# Shaping a minibinder for a Vibrio GIY-YIG protein

The target, a GIY-YIG domain-containing protein from Vibrio: MEFTLKCENMNPFRGLIYEWKVTNGTDEIIGVYVGKASNGISRPLKDYKRNVAKIIAKKPYRKSNPDGFRKVHLALHTAVVNKHSIELTILENVTEGQCINLLEQQYISKAREKHGKLCLNG

The starting binder, 78 residues long: QKLLELLDKLKEAGYKYKKNPSVVFKIFVNLMAEIDDPKEDRLFIEVMKLIFKDNPDMLADLEKFAKKVEEEERKAAQ

Predicted complex (target, then binder):
């Protein structure tokens, strides 16, 4: 899975809030997903890559939950197949004193307001 | 060796990282997404520590990250 990273003035090894954005060949946004990474971006990236690879290979999400792929996994898979643009943006590093879950919800709310049904959260 | 491939990719962006550590972060994050081996995450962290050896705030962040990677590996081995 190839993607463009935007992390201007951000530290990818700290707690952070991120956004996936999928844009089609005519520069139309077709999906947006907000997520959190408590321990840096590396583990979530590996999980997304693995899940997209599982969908491509027609493998189950998990043995105990074979249909557990989330909307974001399906959207990223569709973007790979259709050669759409995938962008990962680091939105904000979580500072001492911030609750990462609350901060994520604030960014999810903004994404829903801005993008409506194109927001894949929820 | 995958470390040498990563250094070559950092060298391709090489002149940019002198001016802006975000370029190094972008290259590093993209390379981590291509690699499935947790031992290589630790190697990347050690390379990053060398690059930022004179930046104590970055070194502290990298040490925290390395401890989390080690903790996750320990849990997965149980």
């Amino acid at each position: 899975m190839e993607f463009t990273l935007k992390c201007e003035n951000m530290n990818p090894f700290r707690g952070l809030i991120y956004e996936w954005k999928v844009t089609n060949g005519t520069d139309e946004i077709i999906g947006v997903y907000v997520g959190k990474a408590s321990n840096g971006i590396s583990r979530p990236l590996k999980d997304y890559k693995r899940n997209v690879a599982k969908i491509i290979a027609k493998k189950p999400y998990r043995k105990s939950n074979p249909d557990g792929f989330r909307k974001v996994h399906l959207a990223l898979h569709t973007a790979v197949v259709n050669k759409h643009s995938i962008e990962l943006t680091i939105l904000e590093n979580v500072t001492e004193g911030q609750c990462i879950n609350l901060l994520e919800q604030q960014y999810i709310s903004k994404a829903r307001e801005k993008h409506g049904k194109l927001c894949l959260n929820g | 060796q995958k470390l040498l491939e990563l250094l070559d990719k950092l060298k391709e962006a090489g002149y940019k990282y002198k001016k802006n550590p975000s370029v190094v972060f972008k290259i590093f994050v993209n390379l981590m997404a291509e690699i499935d081996d947790p031992k290589e995450d630790r190697l990347f962290i050690e390379v990053m520590k060398l690059i930022f050896k004179d930046n104590p705030d970055m070194l502290a962040d990298l040490e925290k990250f390395a401890k989390k990677v080690e903790e996750e590996e320990r849990k997965a081995a149980q």

The site has two main parts. One is the target's N-terminal stretch, from Phe3 to Arg14, which is mostly loop. The other runs from Asn39 and Gly40 into a helix carrying Ile41, Ser42, Leu45, Lys46, Lys49 and Arg50.

All structures and outcomes here come from computation, and none has been checked by experiment. Each variant mutates the best design so far and is compared with it. That is initially the starting binder, which has no reliable modelled placement on the target.

## Around the binder's central helices

What does Pro38→Ala do in helix 3?

Prediction: Predicted affinity is essentially unchanged, and the mutation is set aside. Alanine relaxes proline's backbone constraint, but neither version docks reliably.

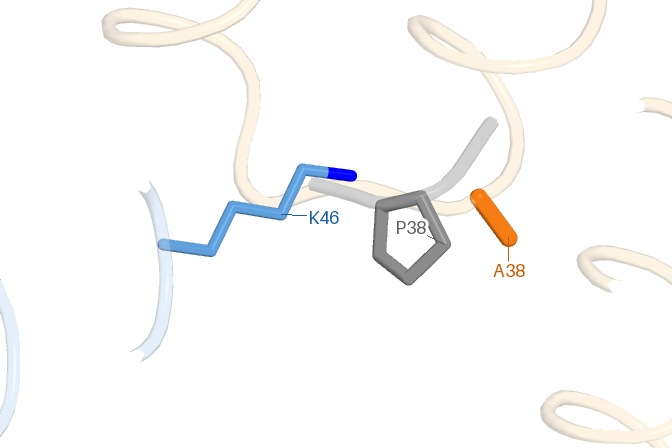
Pro38→Ala with target Lys46; in the close-ups, old side chains are gray, new ones orange and target residues blue. The close-ups each come from a single predicted structure, whose polar contacts are dashed; some don't hold up in repeat predictions, and the text doesn't count them.

How do Ser22→Tyr and Lys26→Met fare together in helix 2?

Prediction: Predicted affinity decreases. The pair adds hydrophobic surface and removes a positive charge, but without a settled complex, contacts cannot explain the drop.

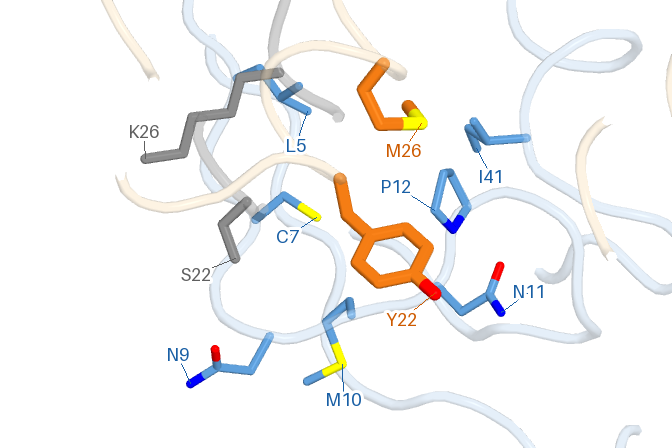
Ser22→Tyr and Lys26→Met with target residues including Cys7, Asn9 and Pro12.

What about Asp36→Phe, in the loop after helix 2?

Prediction: This variant is a poorer predicted binder. An aromatic ring replaces an acid, and the binder's position remains uncertain.

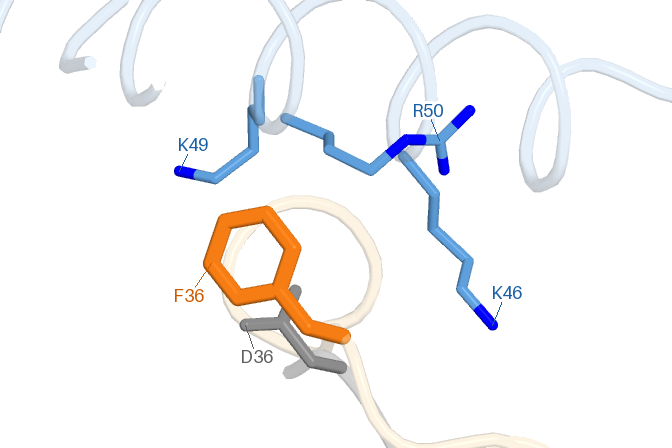
Asp36→Phe with target Lys46, Lys49 and Arg50.

What happens with Asp41→Ala in helix 3 plus Phe65→Ser in helix 4?

Prediction: Predicted affinity is lower. A charge and a large ring disappear together, and with no dependable docking, their effects cannot be separated.

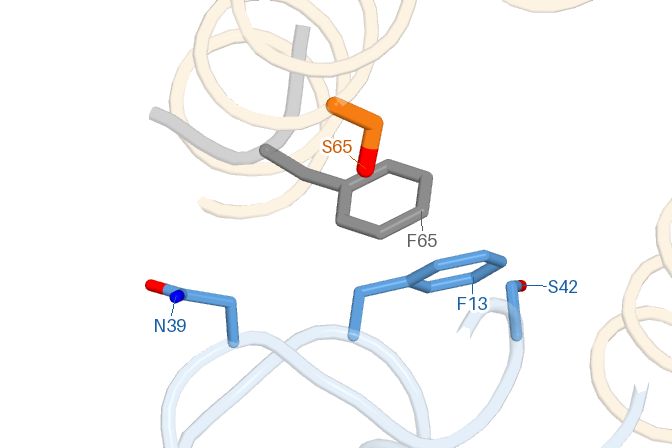
Phe65→Ser with target Phe13, Asn39 and Ser42.

How does Lys26→Phe in helix 2 combine with Glu72→Lys in helix 4?

Prediction: Predicted affinity falls, and the placement stays unresolved. Both variants that make Lys26 hydrophobic fare worse, although each carries a second mutation.

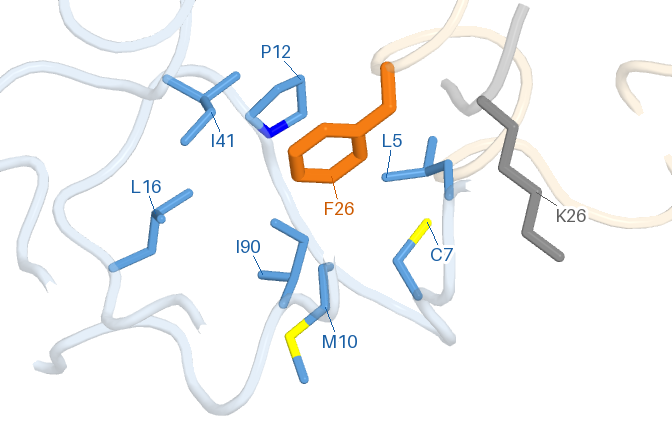
Lys26→Phe with target residues including Leu5, Cys7, Pro12 and Ile41.

And Pro38→Gln, back in helix 3?

Prediction: The result is a poorer predicted binder, so the starting sequence stays. There are no trustworthy contacts to show why glutamine fares worse than alanine.

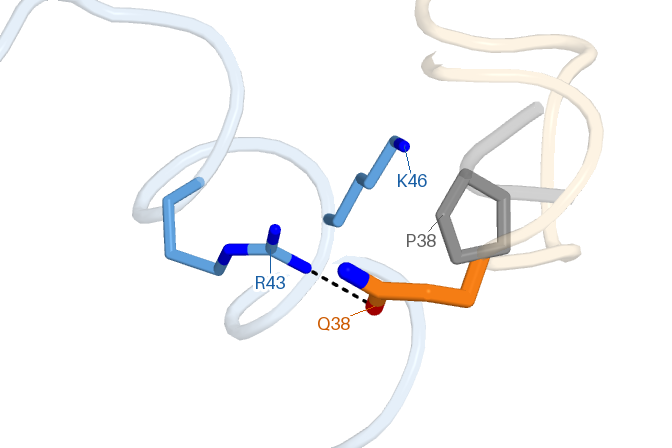
Pro38→Gln with target Arg43 and Lys46.

## Helix 2 and the target's N-terminal stretch

What does Phe25→Tyr do in helix 2?

Prediction: Predicted affinity increases, making this the best design so far. The binder now adopts a defined position, with Tyr25 against the target's Pro12 and Phe13. Aromatic rings pair well with both proline and phenylalanine. Since the old side chain has a ring too, the added hydroxyl presumably matters, perhaps by suiting a partly exposed edge of the interface.

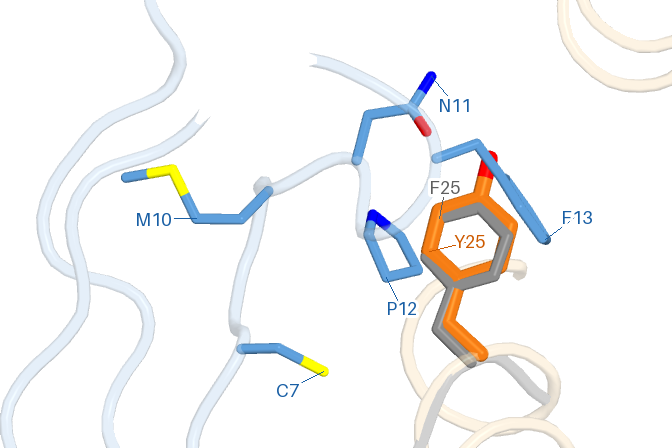
Phe25→Tyr with target Cys7, Met10, Asn11, Pro12 and Phe13.

What follows from Val29→Ala, one turn along?

Prediction: Predicted affinity decreases. Val29 nestles among the target's Leu5, Pro12 and Ile41, whereas the alanine variant no longer docks reliably. At this stage, the interface may depend on contacts that a lone methyl group cannot supply.

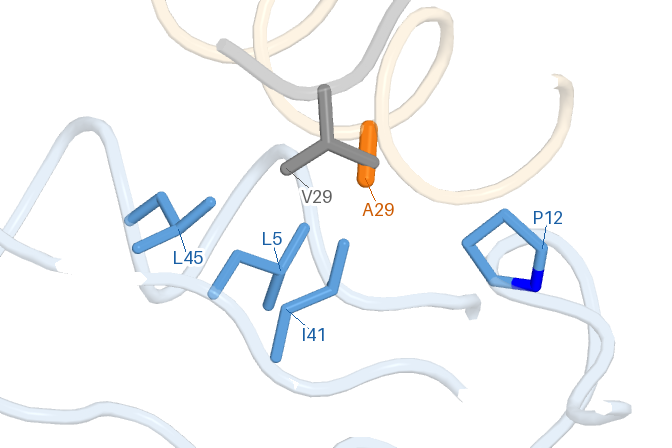
Val29→Ala with target Leu5, Pro12, Ile41 and Leu45.

How do Tyr25→Glu and Phe28→Glu fare in the same helix?

Prediction: Predicted affinity is lower. Both original rings lie against the target's Phe13, and Tyr25 also meets its Pro12. With glutamates, the defined placement vanishes, plausibly because charged groups are costly to bury against this nonpolar patch.

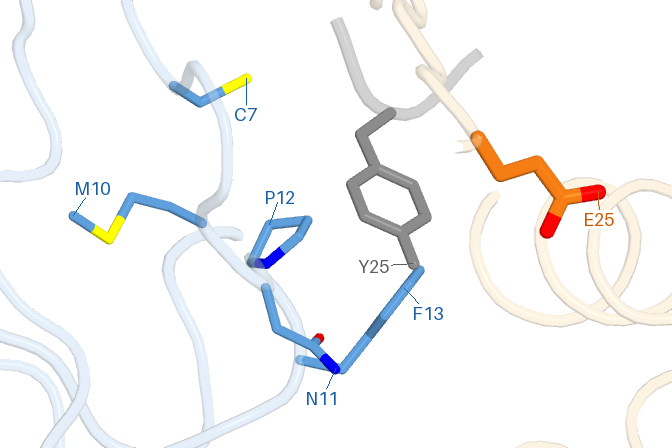
Tyr25→Glu laid onto the earlier design's pose, with target residues including Pro12 and Phe13.

What about Asn30→Asp, also in helix 2?

Prediction: This is a poorer predicted binder. Asn30 only grazes the target's Phe3 and Leu5, yet the similarly sized aspartate leaves the docking uncertain. A negative charge may be unwelcome beside these hydrophobic residues.

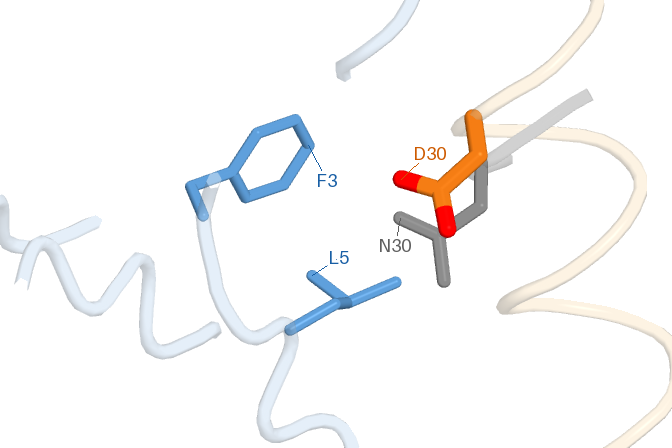
Asn30→Asp with target Phe3 and Leu5.

## Along the target's helix

What happens when Met32→Glu and Ala33→Ser in helix 2 join Ile35→Met in the loop and Asp41→Glu in helix 3?

Prediction: Predicted affinity drops. Beforehand, Met32 brushes the target's Ser42 and Lys46. The backbones of Ala33 and Ile35 hydrogen-bond to target Lys49 and Lys46, respectively, and Asp41 forms a salt bridge with that same Lys46. The variant has no settled position, and no single mutation can be blamed.

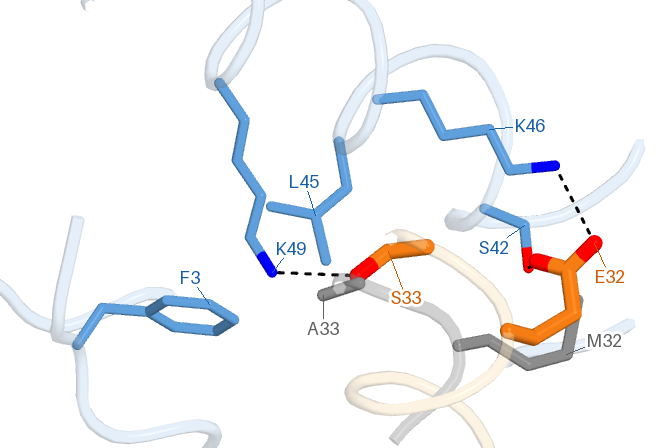
Ala33→Ser and Met32→Glu with target Phe3, Ser42, Leu45, Lys46 and Lys49.

What does Met32→Tyr do on its own?

Prediction: Predicted affinity increases greatly, and the mutation is kept. Where methionine makes glancing contact, tyrosine lies against the target's Ile41, Ser42, Leu45 and Lys46. It hydrogen-bonds to Ser42 and makes a backbone hydrogen bond with Lys46. A broad ring with a polar tip seems well matched to this mix of nonpolar and polar surface.

The binder also shifts. Tyr25 gains contact and a hydrogen bond with target Asn11, and Phe28 reaches target Pro12. Meanwhile, the binder's Lys26, Val29 and Met48 lose contact with the target's Cys7, Leu5 and Phe13, respectively.

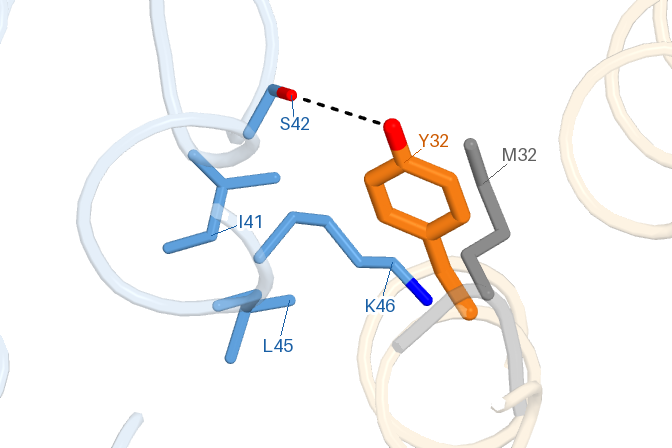
Met32→Tyr with target Ile41, Ser42, Leu45 and Lys46.

How do Lys68→Tyr and Ala76→Leu fare in helix 4?

Prediction: Predicted affinity is higher, and both carry forward. Tyr68 keeps lysine's contact with target Asn39 and extends to Ser42. Ala76 only skims target Arg62, whereas Leu76 rests against target Arg50, perhaps using the nonpolar part of its long side chain. Either mutation, or both, could be responsible.

Elsewhere, Lys26 meets target Glu8 and Met48 regains target Phe13. Phe28 leaves target Pro12, and the hydrogen bonds from Tyr25 to target Asn11 and from Tyr32 to target Ser42 disappear, so neither bond seems essential.

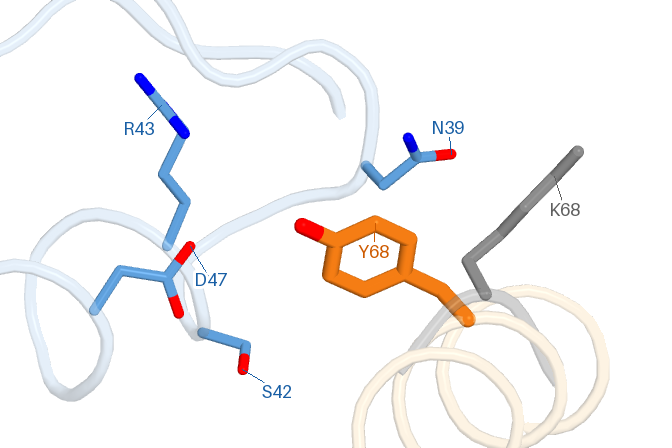
Lys68→Tyr with target Asn39, Ser42, Arg43 and Asp47.

## Across the interface and its edges

What does Ser22→Ala do in helix 2?

Prediction: Predicted affinity stays about the same, and serine remains. Neither side chain has a persistent target contact in this comparison, which may be why the hydroxyl makes little difference.

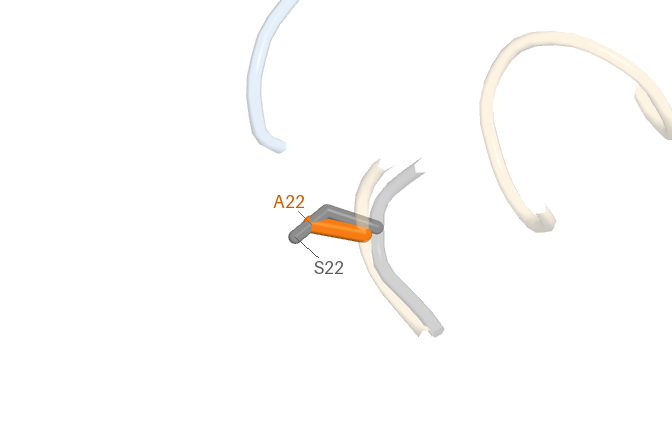
Ser22→Ala, with no target residue close enough to be drawn.

What about combining Val29→Ser in helix 2, Met48→Ile and Phe52→Tyr in helix 3, and Leu62→Ile in helix 4?

Prediction: The combination is a better predicted binder and becomes the best design so far. Ser29 trades valine's close fit for light contacts with the target's Leu5, Cys7, Met10, Pro12, Ile41 and Leu45. Ile48 and Ile62 touch target Phe13, as their predecessors do, while residue 52 has no lasting target contact in either form. Phe28 regains target Pro12, Tyr32 settles against target Ser42, and Ala33 recovers its backbone hydrogen bond to target Lys49.

No mutation can take the credit alone. Given the earlier alanine result, a small residue at 29 may be tolerable only with more support elsewhere, or serine's hydroxyl may contribute.

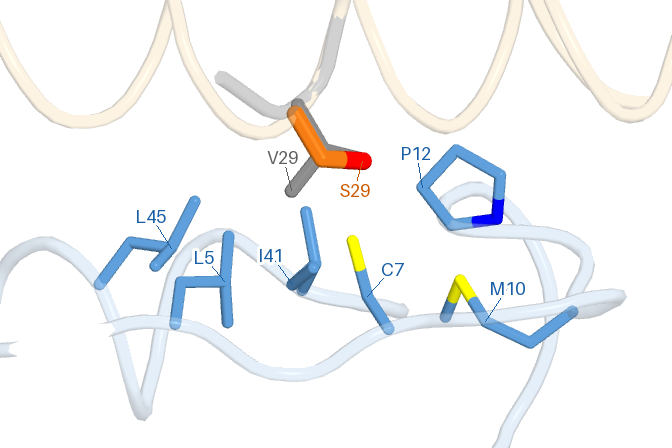
Val29→Ser with target Leu5, Cys7, Met10, Pro12, Ile41 and Leu45.

What does Ile35→Asp do in the loop after helix 2?

Prediction: Predicted affinity decreases sharply, and isoleucine stays. Ile35 hydrogen-bonds to target Lys46 through its backbone, while the aspartate variant loses its reliable placement altogether. An acid might seem suited to the target's lysines, but the isoleucine side chain may hold the loop in the shape that this bond requires.

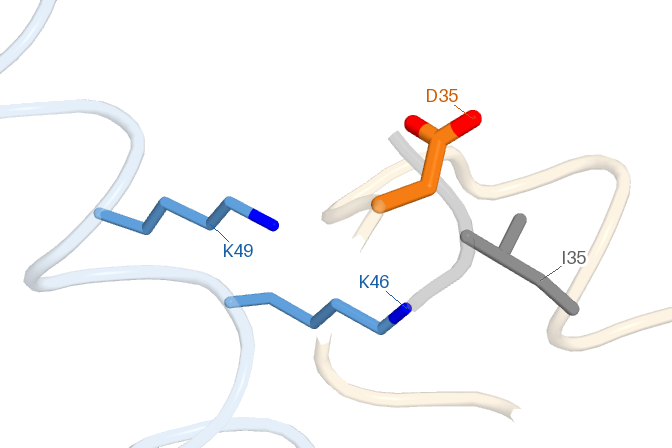
Ile35→Asp laid onto the earlier design's pose, with target Lys46 and Lys49.

## What this target wants

The best design overall carries Phe25→Tyr, Val29→Ser, Met32→Tyr, Met48→Ile, Phe52→Tyr, Leu62→Ile, Lys68→Tyr and Ala76→Leu. Its predicted affinity is far higher than the starting binder's, and its interface is modelled with confidence.

Its sequence: QKLLELLDKLKEAGYKYKKNPSVVYKIFSNLYAEIDDPKEDRLFIEVIKLIYKDNPDMLADIEKFAKYVEEEERKLAQ

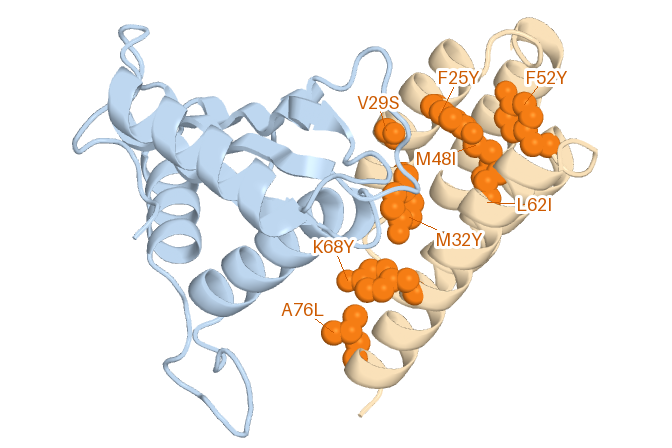
The final complex, with the target pale blue, the binder pale orange and side chains that differ from the start as orange spheres.

The predictions favor aromatic and hydrophobic side chains around the target's Pro12 and Phe13. The binder's Tyr25 and Phe28 cover both, while Ile48, Ile62 and Phe65 close in on Phe13. Along the target's helix, they favor tyrosine at binder position 32, with Tyr68 and Leu76 supported as a pair. The two tyrosines at 25 and 32 have the clearest evidence, since each raises predicted affinity as a single mutation.

Around this core, the final model pairs opposite charges: binder Lys26 with target Glu8, Asp36 with target Lys49, Asp41 with target Lys46, and Asp61 with target Arg14. Backbone hydrogen bonds from binder Ala33 and Ile35 also hold the target's two lysines.

Adding acids indiscriminately is disfavored. The predictions argue against aspartate at binder position 30 and especially 35, and against glutamates at 25 and 28 together. They also caution against replacing Asp36 with phenylalanine, or shrinking Val29 to alanine while the rest of the interface is still sparse.